Researcher: The target is a phage-related protein, with this sequence: MVPPVRSRCPLSVNSKDAICGWIIETLDHRVDAELAMLPADQRARFVWIATLLREAGPQKVREPYVKPLGGKLWEMRMKGKDGIARAIYLAAIGKRLVVVHVFVKKTQKTPRAALETAMRRAEEAGLL

The starting minibinder is: MEEETEEERRERRRRMYRFYLSAYEDLKEEIKEDPKADTKEGRKMLKGMKKFLEDMREEMKRDQ

Folding the sequences together gives this model.
Amino acid sequence: MVPPVRSRCPLSVNSKDAICGWIIETLDHRVDAELAMLPADQRARFVWIATLLREAGPQKVREPYVKPLGGKLWEMRMKGKDGIARAIYLAAIGKRLVVVHVFVKKTQKTPRAALETAMRRAEEAGLL
Amino acid sequence: MEEETEEERRERRRRMYRFYLSAYEDLKEEIKEDPKADTKEGRKMLKGMKKFLEDMREEMKRDQ
């Protein structure tokens, strides 16, 4: 099980030059398409959360922006005027955060189907 | 499945960059058109997104 707290960037004495090099990326074209389908405000929110993750590191970004789902999976929450989209991601070797599934959520709970899709894709890619 | 090639990775990064830029431009336009959307938090988001885009562009330049 991956612990929820991770080591900080080793260069963190002054944040001016402390870009940790975290890379937020999509797993493949399936995820690219899912992101492209979001309304503009939810897409902007995704980019905003990505900037937080890159700048502060994944261990410093917390609710309401992200939450753990269990195991290695995390979820980011893209709030917009017409609802909330979710992106399931996990940390991979080399300071990479890999988004494996994006979906629109109508309830507070992550749908079983969305979690199953994320798990399947992560396993296919050898990320679990 | 085989790991992503270097060219496929670069192409994905270019697509991601265009997506992020479009999202940034859309938010910037919303704030310009609606004074009530012009908030301290909205401007902080724009500043962070702009820096993120600049960093990503620089990384893509180093990557070829």
């Amino acid at each position: 099980m991956v612990p929820p707290v991770r080591s900080r960037c080793p260069l963190s004495v002054n944040s001016k030059d402390a870009i940790c090099g975290w890379i937020i990326e999509t797993l493949d074209h399936r995820v690219d398409a899912e992101l492209a389908m979001l309304p503009a405000d939810q897409r902007a929110r995704f980019v905003w959360i990505a900037t937080l993750l890159r700048e502060a590191g994944p261990q410093k970004v917390r609710e309401p922006y992200v939450k753990p789902l269990g195991g290695k999976l995390w979820e980011m929450r893209m709030k917009g005027k017409d609802g909330i989209a979710r992106a399931i991601y996990l940390a991979a070797i080399g300071k990479r955060l890999v988004v494996v599934h994006v979906f629109v959520k109508k309830t507070q709970k992550t749908p079983r189907a969305a979690l199953e899709t994320a798990m399947r894709r992560a396993e296919e890619a050898g990320l679990l | 499945m085989e790991e992503e090639t270097e060219e496929e990775r670069r192409e994905r990064r270019r697509r991601m960059y265009r997506f992020y830029l479009s999202a940034y431009e859309d938010l910037k336009e919303e704030i310009k058109e609606d004074p009530k959307a012009d908030t301290k938090e909205g401007r902080k988001m724009l500043k962070g997104m702009k820096k993120f885009l600049e960093d990503m562009r620089e990384e893509m330049k180093r990557d070829q």

Modeller: All structures and outcomes here are inferred from computed predictions, not measured.

Researcher: What happens to binding when the binder carries Arg15Gln and Asp55Gln?

Modeller: It is predicted to go down, so the starting design remains the current lead. Asp55, on the binder's second helix, forms a salt bridge with target Arg54, while Arg15, on the first, has no steady partner. Neutral glutamine cannot keep that bridge, but the new design has no reliable placement, leaving the cause uncertain.

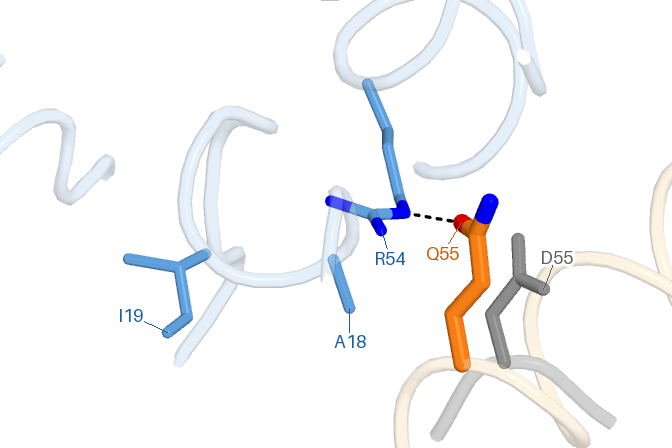
Asp55Gln near target Ala18, Ile19 and Arg54, with the old side chain gray, the new one orange and target residues blue. These views use one predicted model apiece and draw its polar contacts as dashes; a bond that most other predictions lack is treated as absent in the text.

Researcher: How would you characterise Glu30Arg with Met56Tyr?

Modeller: Improved predicted binding, making this the current lead. Neither position holds a lasting contact before or after, so there is no direct explanation. Elsewhere, binder Phe19 gains packing against target Val47, and binder Phe52 against target Ala50.

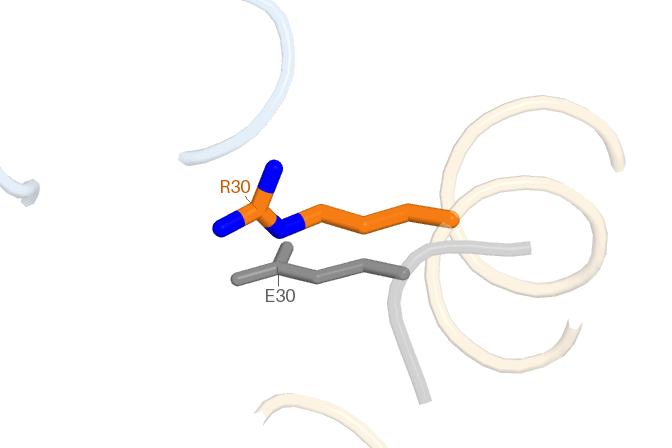
Glu30Arg, with no target residue near enough to draw.

Researcher: Are Arg13His, Arg15Met and Met16His together harmful or helpful?

Modeller: Harmful, by prediction. Arg13's salt bridge to target Glu25 dwindles to a graze. Met15 rests against target Asp32, without arginine's salt bridge to it or hydrogen bond to target His29. His16 adds hydrogen bonds to target Thr26 and Asp32, but these may not repay the loss of positive charge along this acidic patch.

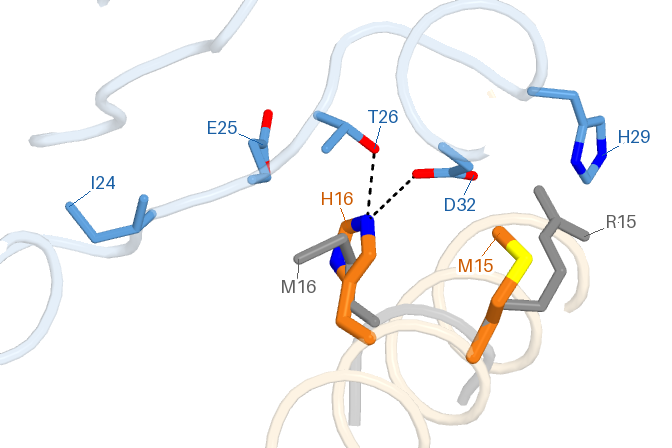
Met16His and Arg15Met beside target Glu25, Thr26, His29 and Asp32.

Researcher: What happens with Arg12Gly and Met45Leu?

Modeller: Predicted binding falls steeply, with no dependable arrangement on the target. In the current lead, Arg12 pairs with target Glu25, and Met45 lies against target Arg45 and Trp48. Glycine removes the charge and may loosen the helix, while branched leucine may fit less well than flexible methionine. Either could be responsible.

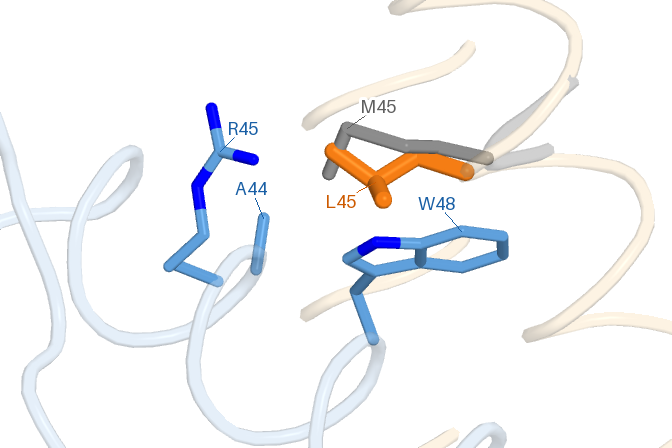
Met45Leu, overlaid on the earlier design's pose, near target Ala44, Arg45 and Trp48.

Researcher: Characterise the outcome of Arg15Ala with Tyr20Phe.

Modeller: Impaired binding is expected. Alanine gives up Arg15's links to target His29 and Asp32. Phe20 still sits against target Phe46 and Val47, but lacks the hydroxyl that bonds to the backbone of target Ile24. Since the ring's packing survives, the lost polar contacts are the likelier cause.

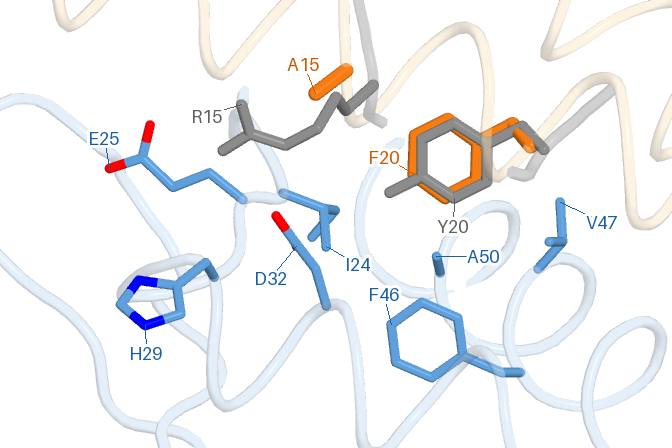
Tyr20Phe and Arg15Ala with target Ile24, His29, Asp32, Phe46 and Val47.

Researcher: Do Met16Ala and Tyr20Met help or harm the complex?

Modeller: They are predicted to harm it, and the binder's position becomes uncertain. Met16 normally covers target Glu25 and Thr26, while Tyr20 meets target Ile24, Phe46 and Val47. Shortening one side chain and removing the other's ring and hydroxyl plausibly leaves the first helix with less grip.

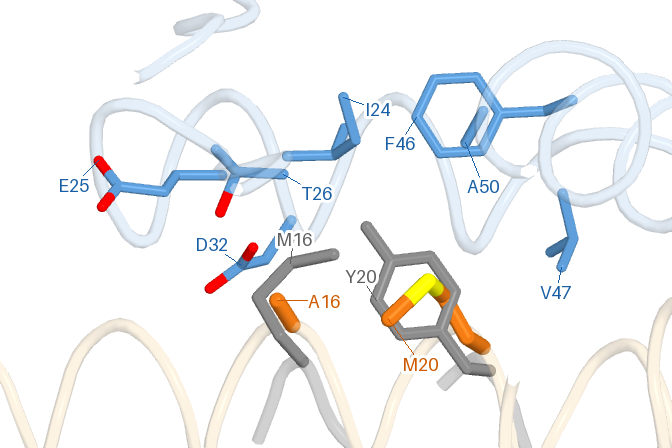
Tyr20Met and Met16Ala near target Ile24, Glu25, Thr26, Phe46 and Val47.

Researcher: Where does binding go with Arg15Ser and Asp55Tyr?

Modeller: Sharply down in the prediction, which offers no trustworthy placement. Serine is probably too short to replace Arg15 at target His29 and Asp32, and tyrosine may crowd the spot where Asp55 now touches target Ala18. The two effects cannot be separated.

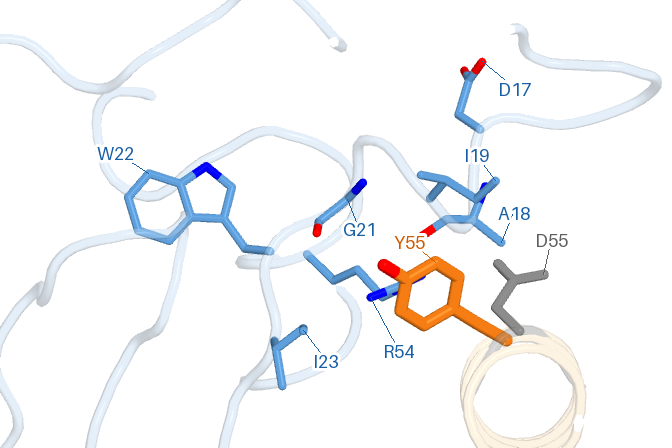
Asp55Tyr, overlaid on the earlier design's pose, near target Ala18, Ile19 and Arg54.

Researcher: How would you describe Leu27Gln with Asp55Ala?

Modeller: Improved modelled binding, and this becomes the current lead. Gln27 settles against target Ala44, which leucine only grazes. Ala55 leaves target Ala18 and lightly brushes target Arg54. The closer fit at 27 may contribute, and an acid at 55 appears dispensable.

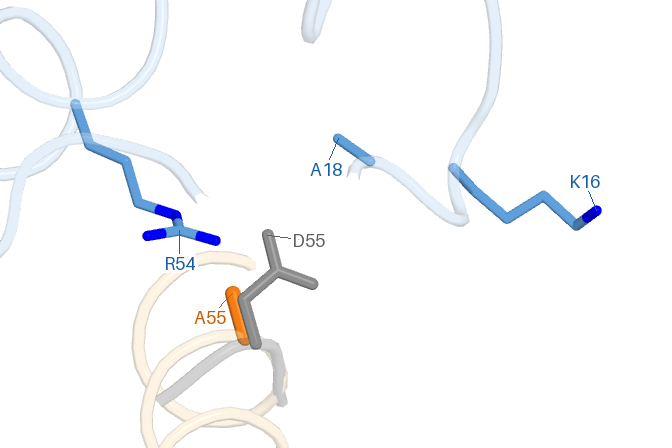
Asp55Ala beside target Lys16, Ala18 and Arg54.

Researcher: Is the combination of Arg13Lys, Arg30Gln and Glu41Asp harmful or helpful?

Modeller: Harmful to predicted binding. Lys13 loses arginine's salt bridge to target Glu25, and the shorter Asp41 loses glutamate's bridge to target Arg45. Gln30 scarcely reaches target Ala40 and Asp41, where Arg30 now rests. Positions 13 and 41 of the binder keep their charges, suggesting that reach and shape matter too.

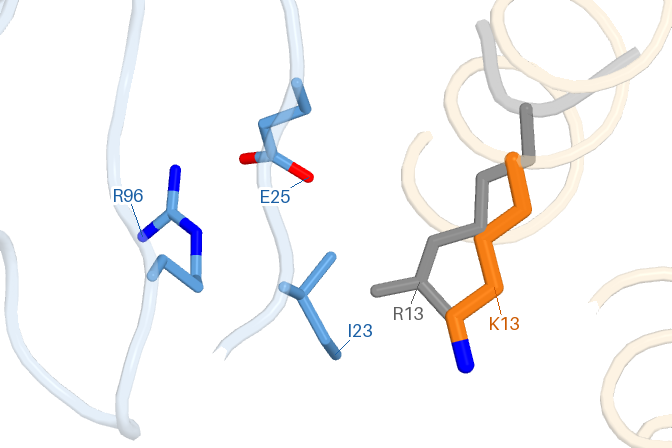
Arg13Lys near target Ile23, Glu25 and Arg96.

Researcher: What happens to binding with Arg30His and Glu59Tyr?

Modeller: It is predicted to stay about level, so the current lead stands. His30 lets go of target Ala40 and Asp41, and binder Glu41 loses its salt bridge. Tyr59 lies against target Ile23, whereas glutamate only skims target Ile19, Cys20 and Arg54. This and other gains, including binder Phe52 meeting target Ile24, may offset the losses.

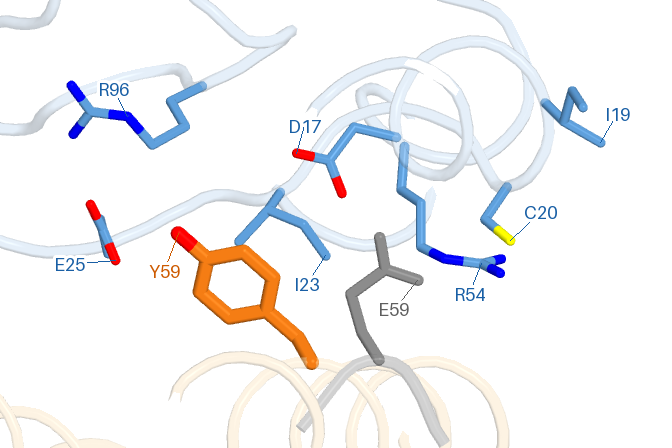
Glu59Tyr with target Ile19, Cys20, Ile23 and Arg54.

Researcher: Characterise the design with Arg13Lys, Asp26Leu and Arg30Leu.

Modeller: Severely impaired predicted binding, without a convincing docked arrangement. In the current lead, Arg13 pairs with target Glu25, Asp26 pairs with target Arg43, and Arg30 meets target Ala40 and Asp41. Leucines probably suit this charged surface poorly, though Lys13 may share the blame.

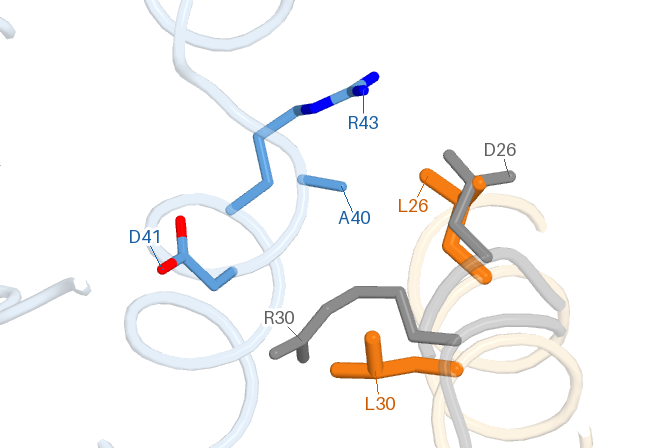
Asp26Leu and Arg30Leu facing target Ala40, Asp41 and Arg43.

Researcher: Is Met16Asn with Glu58Ala harmful or helpful?

Modeller: Helpful in the model, and both changes enter the current lead. Where methionine simply leans on target Glu25 and Thr26, Asn16 hydrogen-bonds to Thr26's backbone and side chain. A small neutral amide seems well matched to this exposed strand. Position 58 goes from no steady contact to brushing target Asp17, and may also contribute.

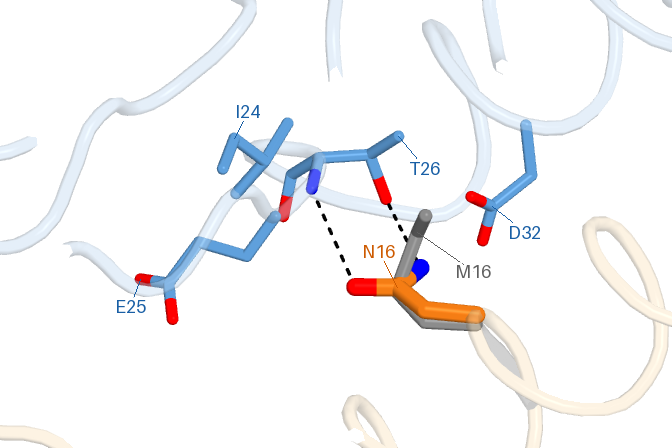
Met16Asn beside target Ile24, Glu25, Thr26 and Asp32.

Researcher: What do Met1Leu, Arg57Tyr and Glu59Arg do to binding?

Modeller: It is expected to rise, so this is now the current lead. Arg59 keeps glutamate's packing against target Ile19 and adds hydrogen bonds to the backbone of target Ile19 and Gly21. Leu1 drops a contact with target Gly126, and position 57 stays unengaged. Arginine's ability to donate hydrogen bonds is a plausible reason, although that change is not isolated.

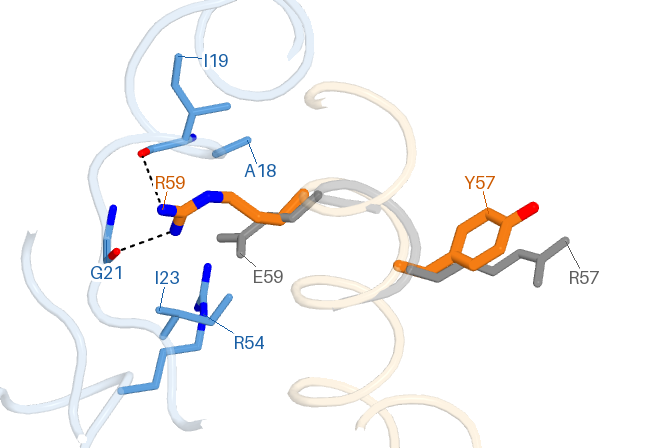
Glu59Arg and Arg57Tyr, shown with target Ile19, Gly21, Ile23 and Arg54.

Researcher: How would you characterise Glu2Pro with Lys28Arg?

Modeller: Essentially unchanged predicted binding, and neither is kept. Proline removes a faint touch between the binder's opening loop and target Ala125, while position 28 has no regular partner either way. Both seem peripheral.

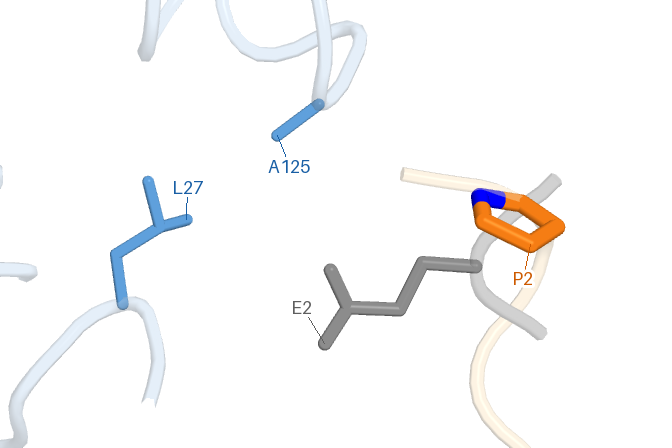
Glu2Pro near target Leu27 and Ala125.

Researcher: Do Arg12Thr and Gly48Phe harm or help?

Modeller: They do considerable harm to modelled binding. Thr12 still touches target Glu25 but loses the salt bridge. Phe48 meets target Trp48, replacing glycine's backbone hydrogen bond to target Thr51, and its bulk may hinder close approach. Binder Arg15 gains contacts with target Thr26 and Asp28, but binder Ala23 and Arg59 lose theirs with target Arg43 and Gly21, respectively.

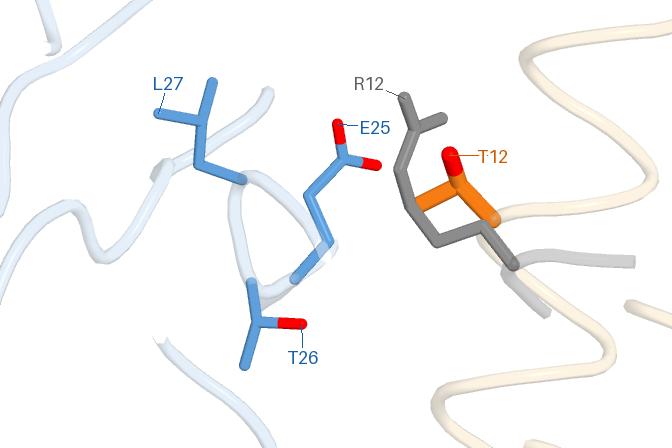
Arg12Thr beside target Glu25, Thr26 and Leu27.

Researcher: What happens with Asn16Glu and Arg62Phe?

Modeller: Predicted binding drops a long way. Glu16 keeps the hydrogen bonds to target Thr26 but brings a negative charge close to target Asp32. Phe62 retains contact with target Ile19 and adds target Pro10. Repulsion at 16 is the more apparent explanation, though phenylalanine cannot be excluded.

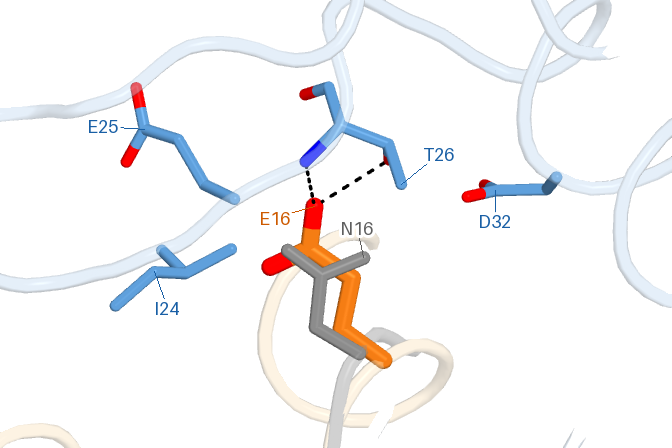
Asn16Glu with target Ile24, Glu25, Thr26 and Asp32.

Researcher: Describe the outcome of Asp38Asn with Arg62Ala.

Modeller: Computed binding is roughly unchanged, so the current lead stays. Position 38, in the binder's connecting loop, has no stable contact in either form. Ala62 meets target Ile19 as arginine does, suggesting that this contact needs neither length nor charge.

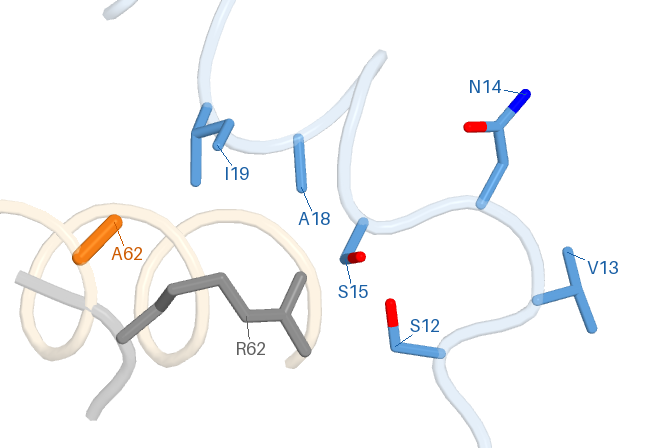
Arg62Ala near target Ser15, Ala18 and Ile19.

Researcher: Are Asn16Tyr and Phe19Tyr harmful or helpful?

Modeller: Very harmful, according to the prediction, which cannot place the binder reliably. Tyrosine may be too large where Asn16 bonds to target Thr26. Phe19 nestles among target Leu35, Arg43 and Phe46, where an added hydroxyl could be costly to bury.

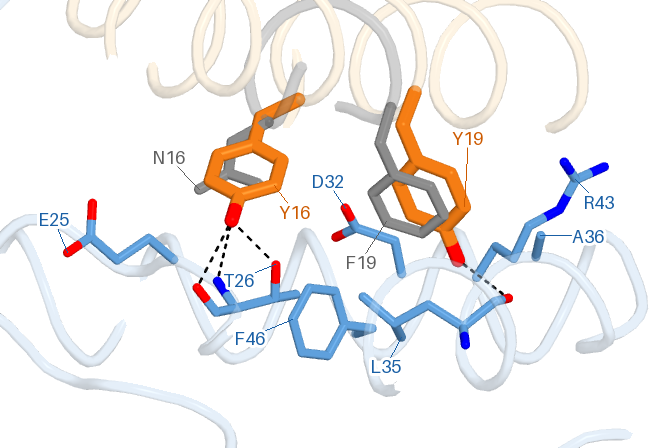
Asn16Tyr and Phe19Tyr with target Thr26, Leu35, Arg43 and Phe46.

Researcher: What becomes of binding with Arg15Gln and Gln27Ile?

Modeller: It is predicted to fall greatly. Ile27 keeps the contact with target Ala44, but Gln15 loses the salt bridge to target Asp32, and the binder shifts. Its Arg12 trades the bridge to target Glu25 for contacts with target Thr26, Leu27 and Asp28. Its Asn16 loses the bond to the target backbone, and its Phe19 leaves target Phe46. Arg15 may therefore help align the first helix.

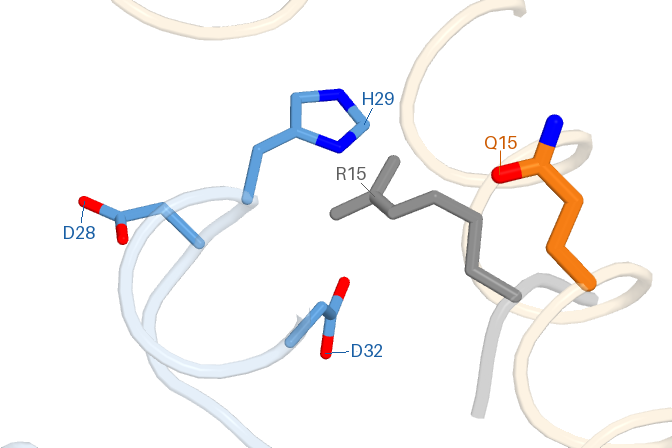
Arg15Gln near target Asp28, His29 and Asp32.

Researcher: Which design is best overall?

Modeller: The current lead, carrying Met1Leu, Met16Asn, Leu27Gln, Glu30Arg, Asp55Ala, Met56Tyr, Arg57Tyr, Glu58Ala and Glu59Arg. It is predicted to bind far better than the start, with a confidently modelled interface. Its sequence is: LEEETEEERRERRRRNYRFYLSAYEDQKERIKEDPKADTKEGRKMLKGMKKFLEAYYARMKRDQ

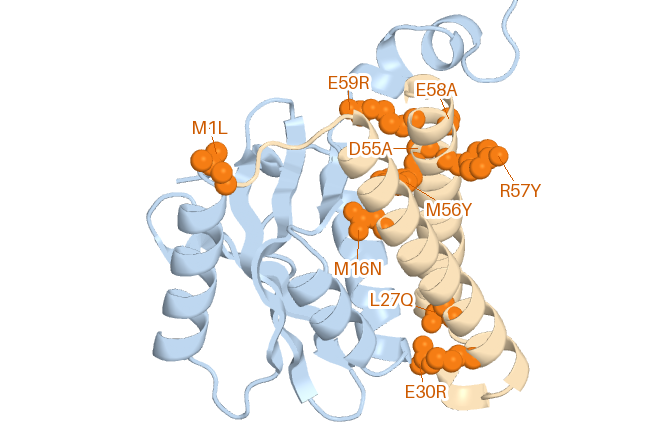
The final complex, with the target pale blue, the binder pale orange and side chains that differ from the start as orange spheres.

Researcher: What does this target want from a binder?

Modeller: The predictions favor a hydrophobic centre with polar contacts around it. Binder Phe19 sits against target Leu35 and Phe46, while binder Met45, Met49 and Phe52 cover the target helix around Ala44, Val47 and Trp48. Binder Gly48 lies close against target Thr51.

Around that centre, they favor complementary charges: binder Arg12, Arg15, Asp26 and Glu41 pair with target Glu25, Asp32, Arg43 and Arg45, respectively. They also favor hydrogen bonds to exposed target backbone, from binder Asn16 to Thr26, binder Tyr20 to Ile24, and binder Arg59 to Ile19 and Gly21.

Because the changes come in groups, each preference is an inference. The predictions argue against removing the binder's arginines at 12 and 15, shortening its salt-bridging side chains, replacing Tyr20, putting an acid or large ring at 16, adding bulk at 48, or placing leucines at 26 and 30.